# Antibody Fv variants against a bacterial UBP-type domain

This site on a bacterial UBP-type domain-containing protein mixes acidic side chains with aromatic rings, small nonpolar residues and exposed strand backbone. Covering the nonpolar surface is generally favorable, but taking water away from the nearby charges and backbone groups is costly unless a binder supplies polar partners. All structures and binding outcomes described here are computational predictions, not measurements.

Target sequence: MDLDGACTHINALGAVTRPKKLECEDCIKIGADWVHLRTCQTCGGTRCCDSSPNRHASRHAKSSGHPVVSSAEPGERWLYCYPDDNAAEY

Starting Fv: VH: QVQLQESGPGLVKPSQTLSLTCSFSGFSFKASLAVVGWIRQPSGKGLEWLAHIDWSDKTEYNPSLKSRLTISKDTSKNQVSLKITSVTAADTAVYFCAHSRKYDDNRNYWGQGTLVTVSS VL: DIQMTQSTSSLSASVGDRVTITCRASQSISNNLNWYQQKPGKAVKLLIYYASNLRSGVPSRFSGSGSGTDYTLTISSLQQEDFATYFCQQHYSYPPTFGQGTKLEIK

Predicted starting complex, target first:
Amino acid sequence: MDLDGACTHINALGAVTRPKKLECEDCIKIGADWVHLRTCQTCGGTRCCDSSPNRHASRHAKSSGHPVVSSAEPGERWLYCYPDDNAAEY
Amino acid sequence: QVQLQESGPGLVKPSQTLSLTCSFSGFSFKASLAVVGWIRQPSGKGLEWLAHIDWSDKTEYNPSLKSRLTISKDTSKNQVSLKITSVTAADTAVYFCAHSRKYDDNRNYWGQGTLVTVSS
Amino acid sequence: DIQMTQSTSSLSASVGDRVTITCRASQSISNNLNWYQQKPGKAVKLLIYYASNLRSGVPSRFSGSGSGTDYTLTISSLQQEDFATYFCQQHYSYPPTFGQGTKLEIK
């Protein structure tokens, strides 16, 4: 991608991966709730945001080293890079 | 780290235009989905939101003050400015600028504020 | 405009006390509510966002609760540094509006 001001991790993406299901895959395993959803741009998994009790998306980014998520919320078109604390619309 | 610093004239006469500048560091407008806004607090009173401007140059104004307010940004200088026309004693307040990010409610930083007194 | 009301303008308390501060919105705001701490001459600090989420770096003795129109900020064991003015703020609709503040004073 060629998003002005975006970090190299965000601009290394070819196309934005969409969620397969609108659910947090890790919350489902434990019967937990979420607020909003994020889809990992490396592995395609969808996980809950940091406003959620379990914060699965940021935990996954830390443990896996996968740097970028997209919002999985309807009507939202933005990316976030955890290592660079950088966000961009696409 | 994110830092914001307000600067203003200190003293303004009634009917003049009040100009304020917020200088910031630690973020850029384009790469952060940045929002910068202005809030004021008259002495001994509550906080009043005035305006904000976002990374796409979209602006929002407090409807009660909209006819007198203009917010702008200069991304090359890392500055956001606010103008308030036709000031009166009611515009005497401490003026704060603040930064947030769209879709990230945890991101919230304020400057220390600058006092502006409207007096003849 | 959505009016935010903090019915108590001043509270007196001692170190170690449990303190609650209330905030009422003139209509439902769906947890779009922040709590701020203000001390003279210092930058305002966000404590709680989305009614109940603790901001990174804020001590765990702070908590927020409520829904609809009625929200509370609780300090479970008051510390010396907690004497300040506290504001609620809605961001459900423009303009964002603030409560008038509750000043927490040493008893």

Numbering is sequential along each chain. Binder residues are marked heavy or light, and the rest belong to the target.

In the starting model, heavy R101 and R107 of CDR-H3 form salt bridges with target D85, and heavy K30 pairs with target D4. Heavy A31 makes backbone hydrogen bonds to a target strand, heavy L33 and Y103 lie against target W78, and heavy W55 engages target E89. Light Y50 and N53 meet target V35 and S51, respectively. This Fv is the first working design, and a variant replaces it only by coming out ahead.

## Heavy S32I and R107S

Heavy S32I with R107S comes out far behind in the prediction. Heavy S32 in CDR-H1 only grazes target A87, whereas heavy R107 pairs with target D85. The variant has no reliable modelled placement. Losing the salt bridge is a plausible cause, though the two mutations are not separated.

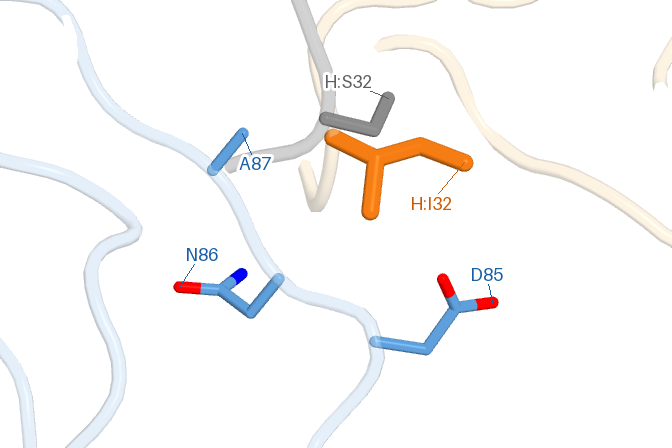
Heavy S32I is shown with the old side chain in gray, the new one in orange, and target D85, N86 and A87 in blue. Each close-up shows one of several predicted models, with close polar atoms joined by dashes; the description keeps to bonds found in a majority of the models.

## Heavy N106E

Heavy N106E leaves the modelled interaction about as strong as before. Neither asparagine nor glutamate at this CDR-H3 position keeps a steady contact with the target, which fits the neutral result. Elsewhere, heavy A31 loses touch with target G5. The mutation is not adopted.

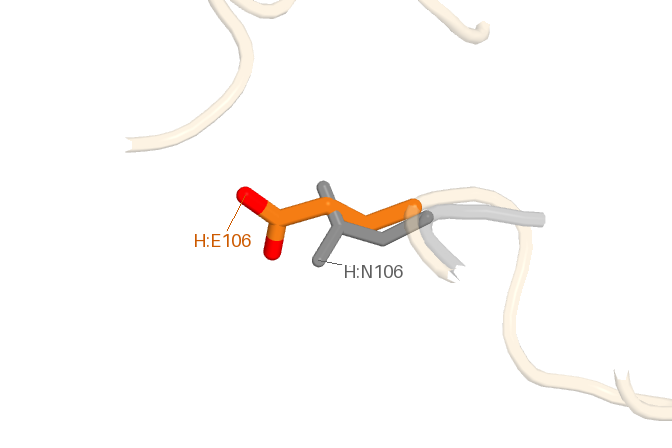
Heavy N106E is shown with no target residue close enough to be drawn.

## Heavy A31Q and R101K

Combining heavy A31Q and R101K gives a poorer predicted binder. Heavy A31 rests on target G5 while its backbone bonds to target N86 and A87, and heavy R101 pairs with target D85. The new contacts are uncertain. Lysine keeps the charge but lacks arginine's forked hydrogen-bonding group, a possible cost that cannot be distinguished from any effect of glutamine.

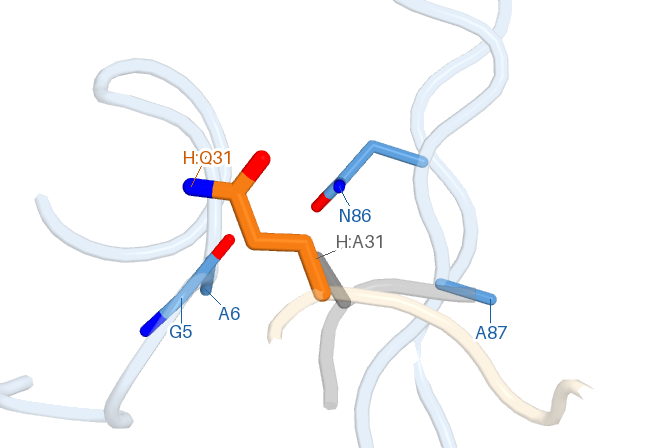
Heavy A31Q is laid onto the earlier design's pose beside target G5, A6, N86 and A87.

## Heavy A31D, Y103R and R107Y

With heavy A31D, Y103R and R107Y, the modelled interaction gets weaker, and no dependable pose emerges. The mutations remove the heavy Y103 ring from target E76 and W78, take a positive partner from target D85, and add a carboxylate near an acidic surface. Any of these could contribute.

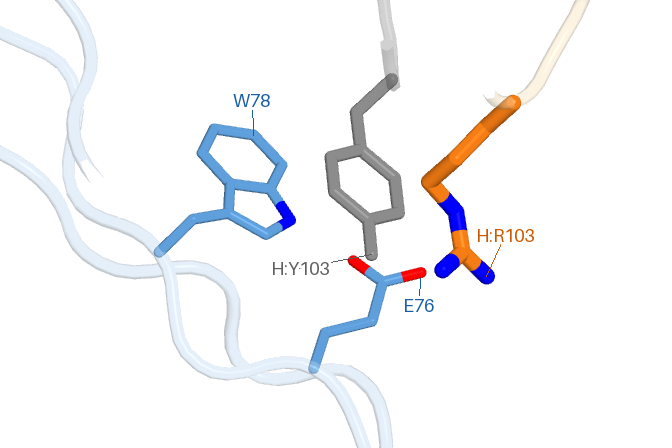
Heavy Y103R is overlaid on the earlier design's pose with target E76 and W78.

## Light N53I

Light N53I comes out about level with the working design in the prediction. In CDR-L2, asparagine hydrogen-bonds to the backbone of target S51, while isoleucine makes a nonpolar contact with the same residue. One interaction appears to compensate for the other, and the working design keeps asparagine.

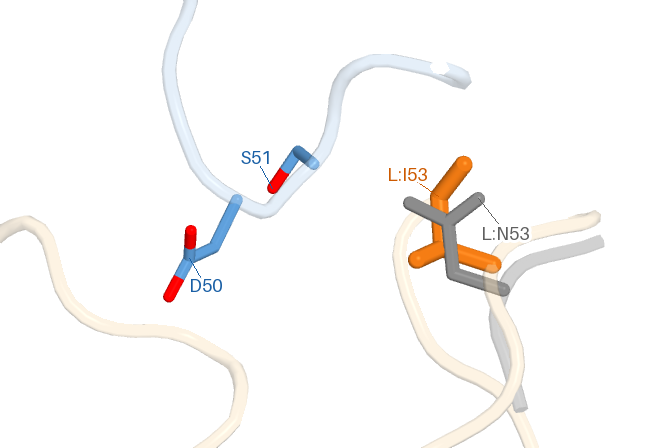
Light N53I is shown with target D50 and S51.

## Heavy R101H

Heavy R101H alone makes the Fv much less likely to bind, by the model. Arginine forms a salt bridge with target D85, but with histidine the Fv cannot be placed reliably. Histidine is shorter and mostly uncharged at neutral pH, so this position probably depends on reach and positive charge.

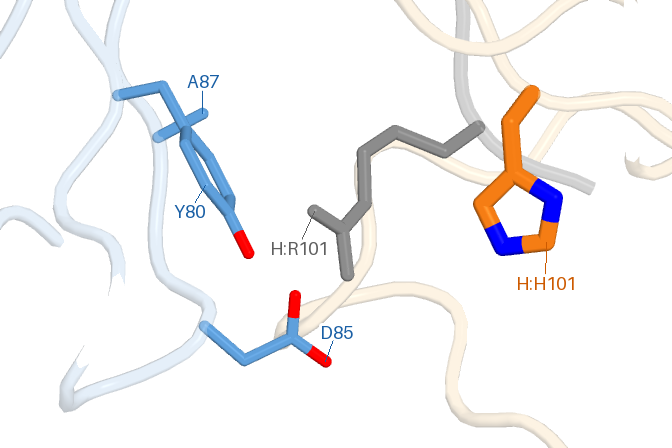
Heavy R101H is shown with target Y80, D85 and A87.

## Heavy R107Y and light N53H

The variant carrying heavy R107Y and light N53H falls far behind in the prediction. The original residues bond to the target D85 side chain and S51 backbone, respectively, and the variant's pose is unresolved. Light position 53 tolerates isoleucine, so suspicion falls on the lost arginine, although histidine may carry its own cost.

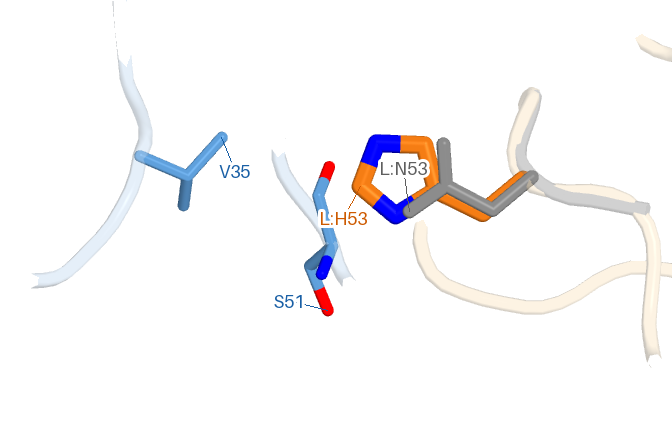
Light N53H is laid onto the earlier design's pose near target V35 and S51.

## Heavy S32N

With heavy S32N, the modelled interaction gets stronger, and this variant becomes the working design. Where serine only brushes target A87, asparagine forms a backbone-to-backbone hydrogen bond with it. Since that bond uses main-chain atoms, the side chain probably acts indirectly, by adjusting how CDR-H1 lies against the strand.

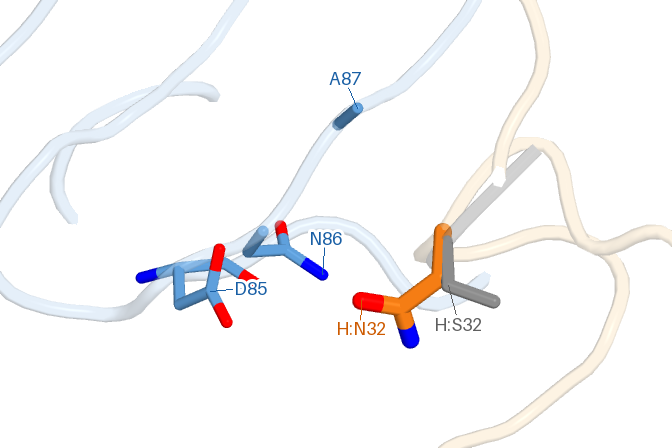
Heavy S32N is shown with target D85, N86 and A87.

## Heavy N32E and light N53W

Heavy N32E with light N53W yields a much poorer predicted binder. Beforehand, heavy N32 bonds to target A87, and light N53 both bonds to and rests against target S51. No trustworthy pose remains afterward. Glutamate may be repelled by target D85, or tryptophan may crowd the target S51 loop.

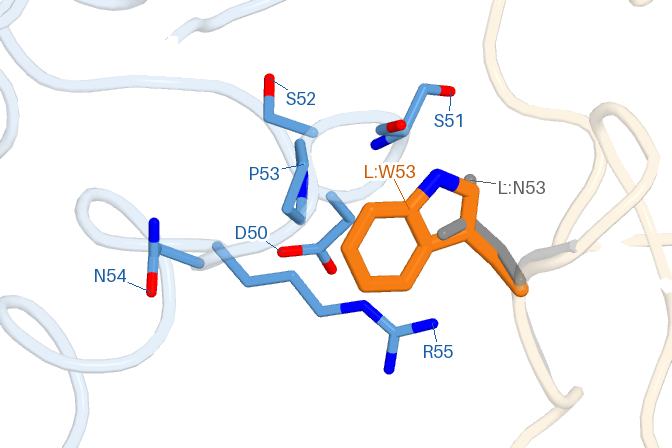
Light N53W is overlaid on the earlier design's pose beside the target segment from D50 to R55.

## Heavy W55H and R101Y

Heavy W55H and R101Y together come out behind in the prediction. In CDR-H2, histidine keeps tryptophan's hydrogen bond to target E89 but loses its packing. Heavy R101 lies against target Y80 and holds both the side chain and backbone of target D85, whereas tyrosine merely skims target Y80 and A87. Heavy A31 also leaves target G5, and heavy N32 loses its backbone bond, so the cost may be spread across several loops.

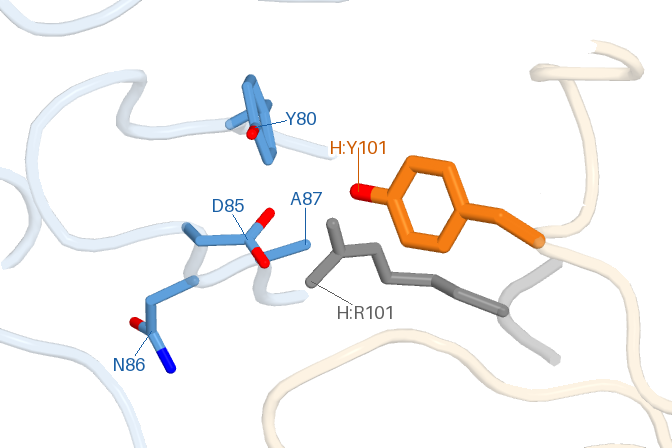
Heavy R101Y is shown with target Y80, D85, N86 and A87.

## Heavy A31F, N32V and R107K

The variant with heavy A31F, N32V and R107K is more likely to bind, by the model, and all three mutations are carried forward. Phenylalanine retains the contacts with target G5 and A87 and adds a backbone bond to target N86. Valine gives up asparagine's backbone bond, while lysine preserves the salt bridge to target D85.

Elsewhere, heavy K102 pairs with target E76, heavy K30 reaches target G5, and heavy Y103 shifts from target E76 to Y80. The gain may reflect this broader adjustment and cannot be assigned to one mutation.

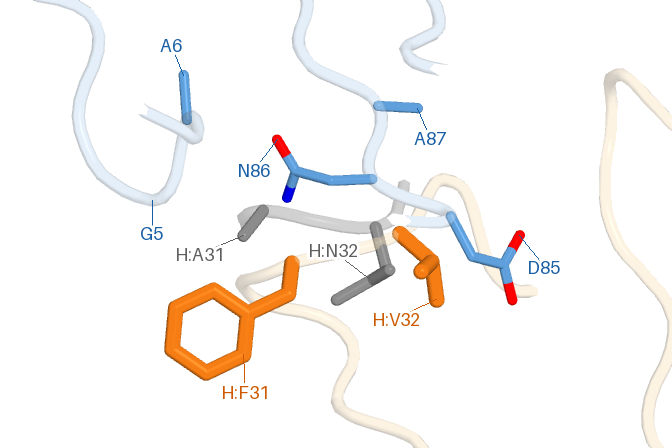
Heavy A31F and N32V are shown with target G5, A6, D85, N86 and A87.

## Heavy K102I and K107R

Heavy K102I with K107R is a better predicted binder and becomes the working design. Isoleucine trades a salt bridge with target E76 for nonpolar contact with target W78, and arginine maintains the pairing with target D85. Heavy Y103 gains a hydrogen bond to target D85, heavy L33 meets target A88, and heavy F31 meets target N86, while heavy K30 and F31 leave target G5. Fuller coverage of the tryptophan may help, as may arginine's geometry.

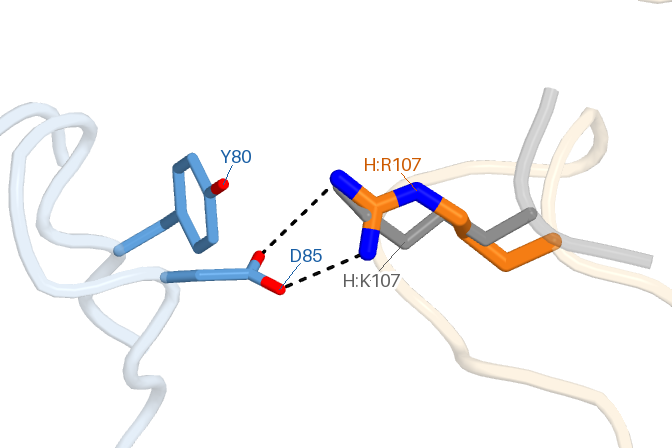
Heavy K107R is shown with target Y80 and D85.

## Heavy I102K and R107F

After heavy I102K and R107F, the modelled interaction gets far weaker. The replaced residues contact target W78 and D85, respectively, and the model finds no convincing arrangement for the variant. The previous working design also has heavy K102 and differs from this variant only at heavy position 107, which points to phenylalanine's inability to form the salt bridge.

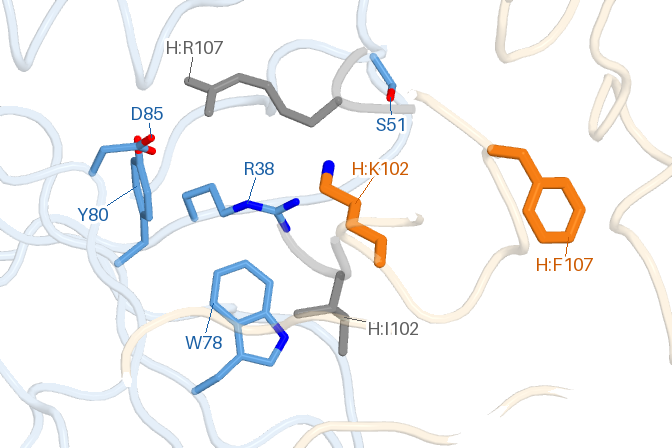
Heavy I102K and R107F are laid onto the earlier design's pose with target R38, S51, W78, Y80 and D85.

## Heavy F31A and N106E

Heavy F31A with N106E comes out ahead in the prediction, and both mutations enter the working design. Alanine loses phenylalanine's packing against target N86 but keeps the backbone bonds to target N86 and A87. Heavy position 106 still has no lasting target contact. These contacts do not explain the gain.

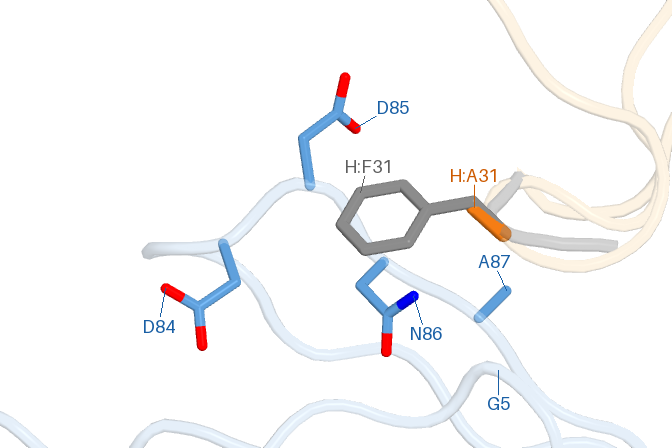
Heavy F31A is shown with target G5, D84, D85, N86 and A87.

## Heavy L33T, heavy Y103Q and light Y50A

Heavy L33T and Y103Q with light Y50A make the Fv far less likely to bind, by the model. In the working design, heavy L33 covers target W78, A87 and A88. Heavy Y103 lies against target W78, Y80 and A87 and bonds to target D85, while light Y50 rests on target V35. The variant's placement is uncertain, probably because so much nonpolar surface is removed at once.

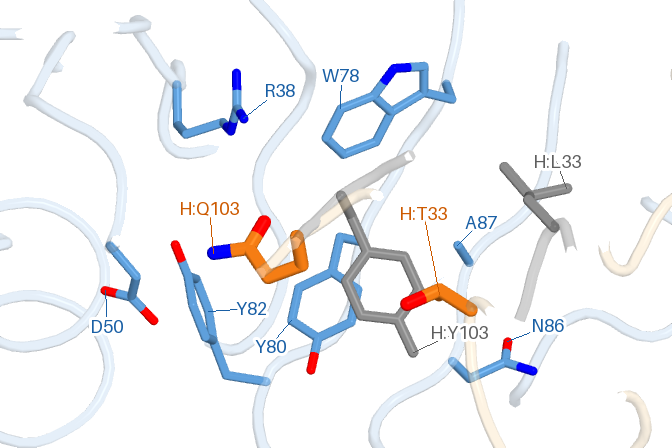
Heavy Y103Q and L33T are shown with target R38, D50, W78, Y80, Y82, N86 and A87.

## The final design and the site's preferences

The best design overall is the variant produced by heavy F31A and N106E. It differs from the start by heavy S32V, K102I and N106E, and is a far better predicted binder with a confidently modelled interface.

Final Fv: VH: QVQLQESGPGLVKPSQTLSLTCSFSGFSFKAVLAVVGWIRQPSGKGLEWLAHIDWSDKTEYNPSLKSRLTISKDTSKNQVSLKITSVTAADTAVYFCAHSRIYDDERNYWGQGTLVTVSS VL: DIQMTQSTSSLSASVGDRVTITCRASQSISNNLNWYQQKPGKAVKLLIYYASNLRSGVPSRFSGSGSGTDYTLTISSLQQEDFATYFCQQHYSYPPTFGQGTKLEIK

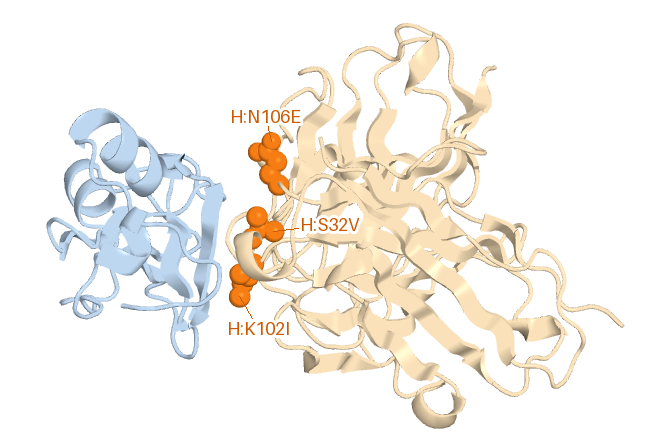
The final complex is shown with the target in pale blue, the binder in pale orange, and side chains that differ from the start as orange spheres.

The predictions most consistently favor long, positive side chains at heavy positions 101 and 107, both directed at target D85. The best design has arginine at each, although lysine at heavy 107 also makes the salt bridge. Beside these charges, the models favor nonpolar cover for target W78 and its neighbors, supplied by heavy L33, I102 and Y103, though that evidence comes from combined mutations.

Heavy position 31 engages the target strand through its backbone, for which alanine suffices. Around this core, the final model pairs heavy K30 with target D4, heavy W55 with target E89, and light Y50 with target V35. Heavy D105 and light N53 hydrogen-bond to target S51, and light Y49 to target R55.

The predictions argue against uncharged residues at heavy 101 or 107, and against stripping several nonpolar contacts together. More tentatively, they disfavor acidic residues at heavy 31 or 32, close to the target's own negative charges.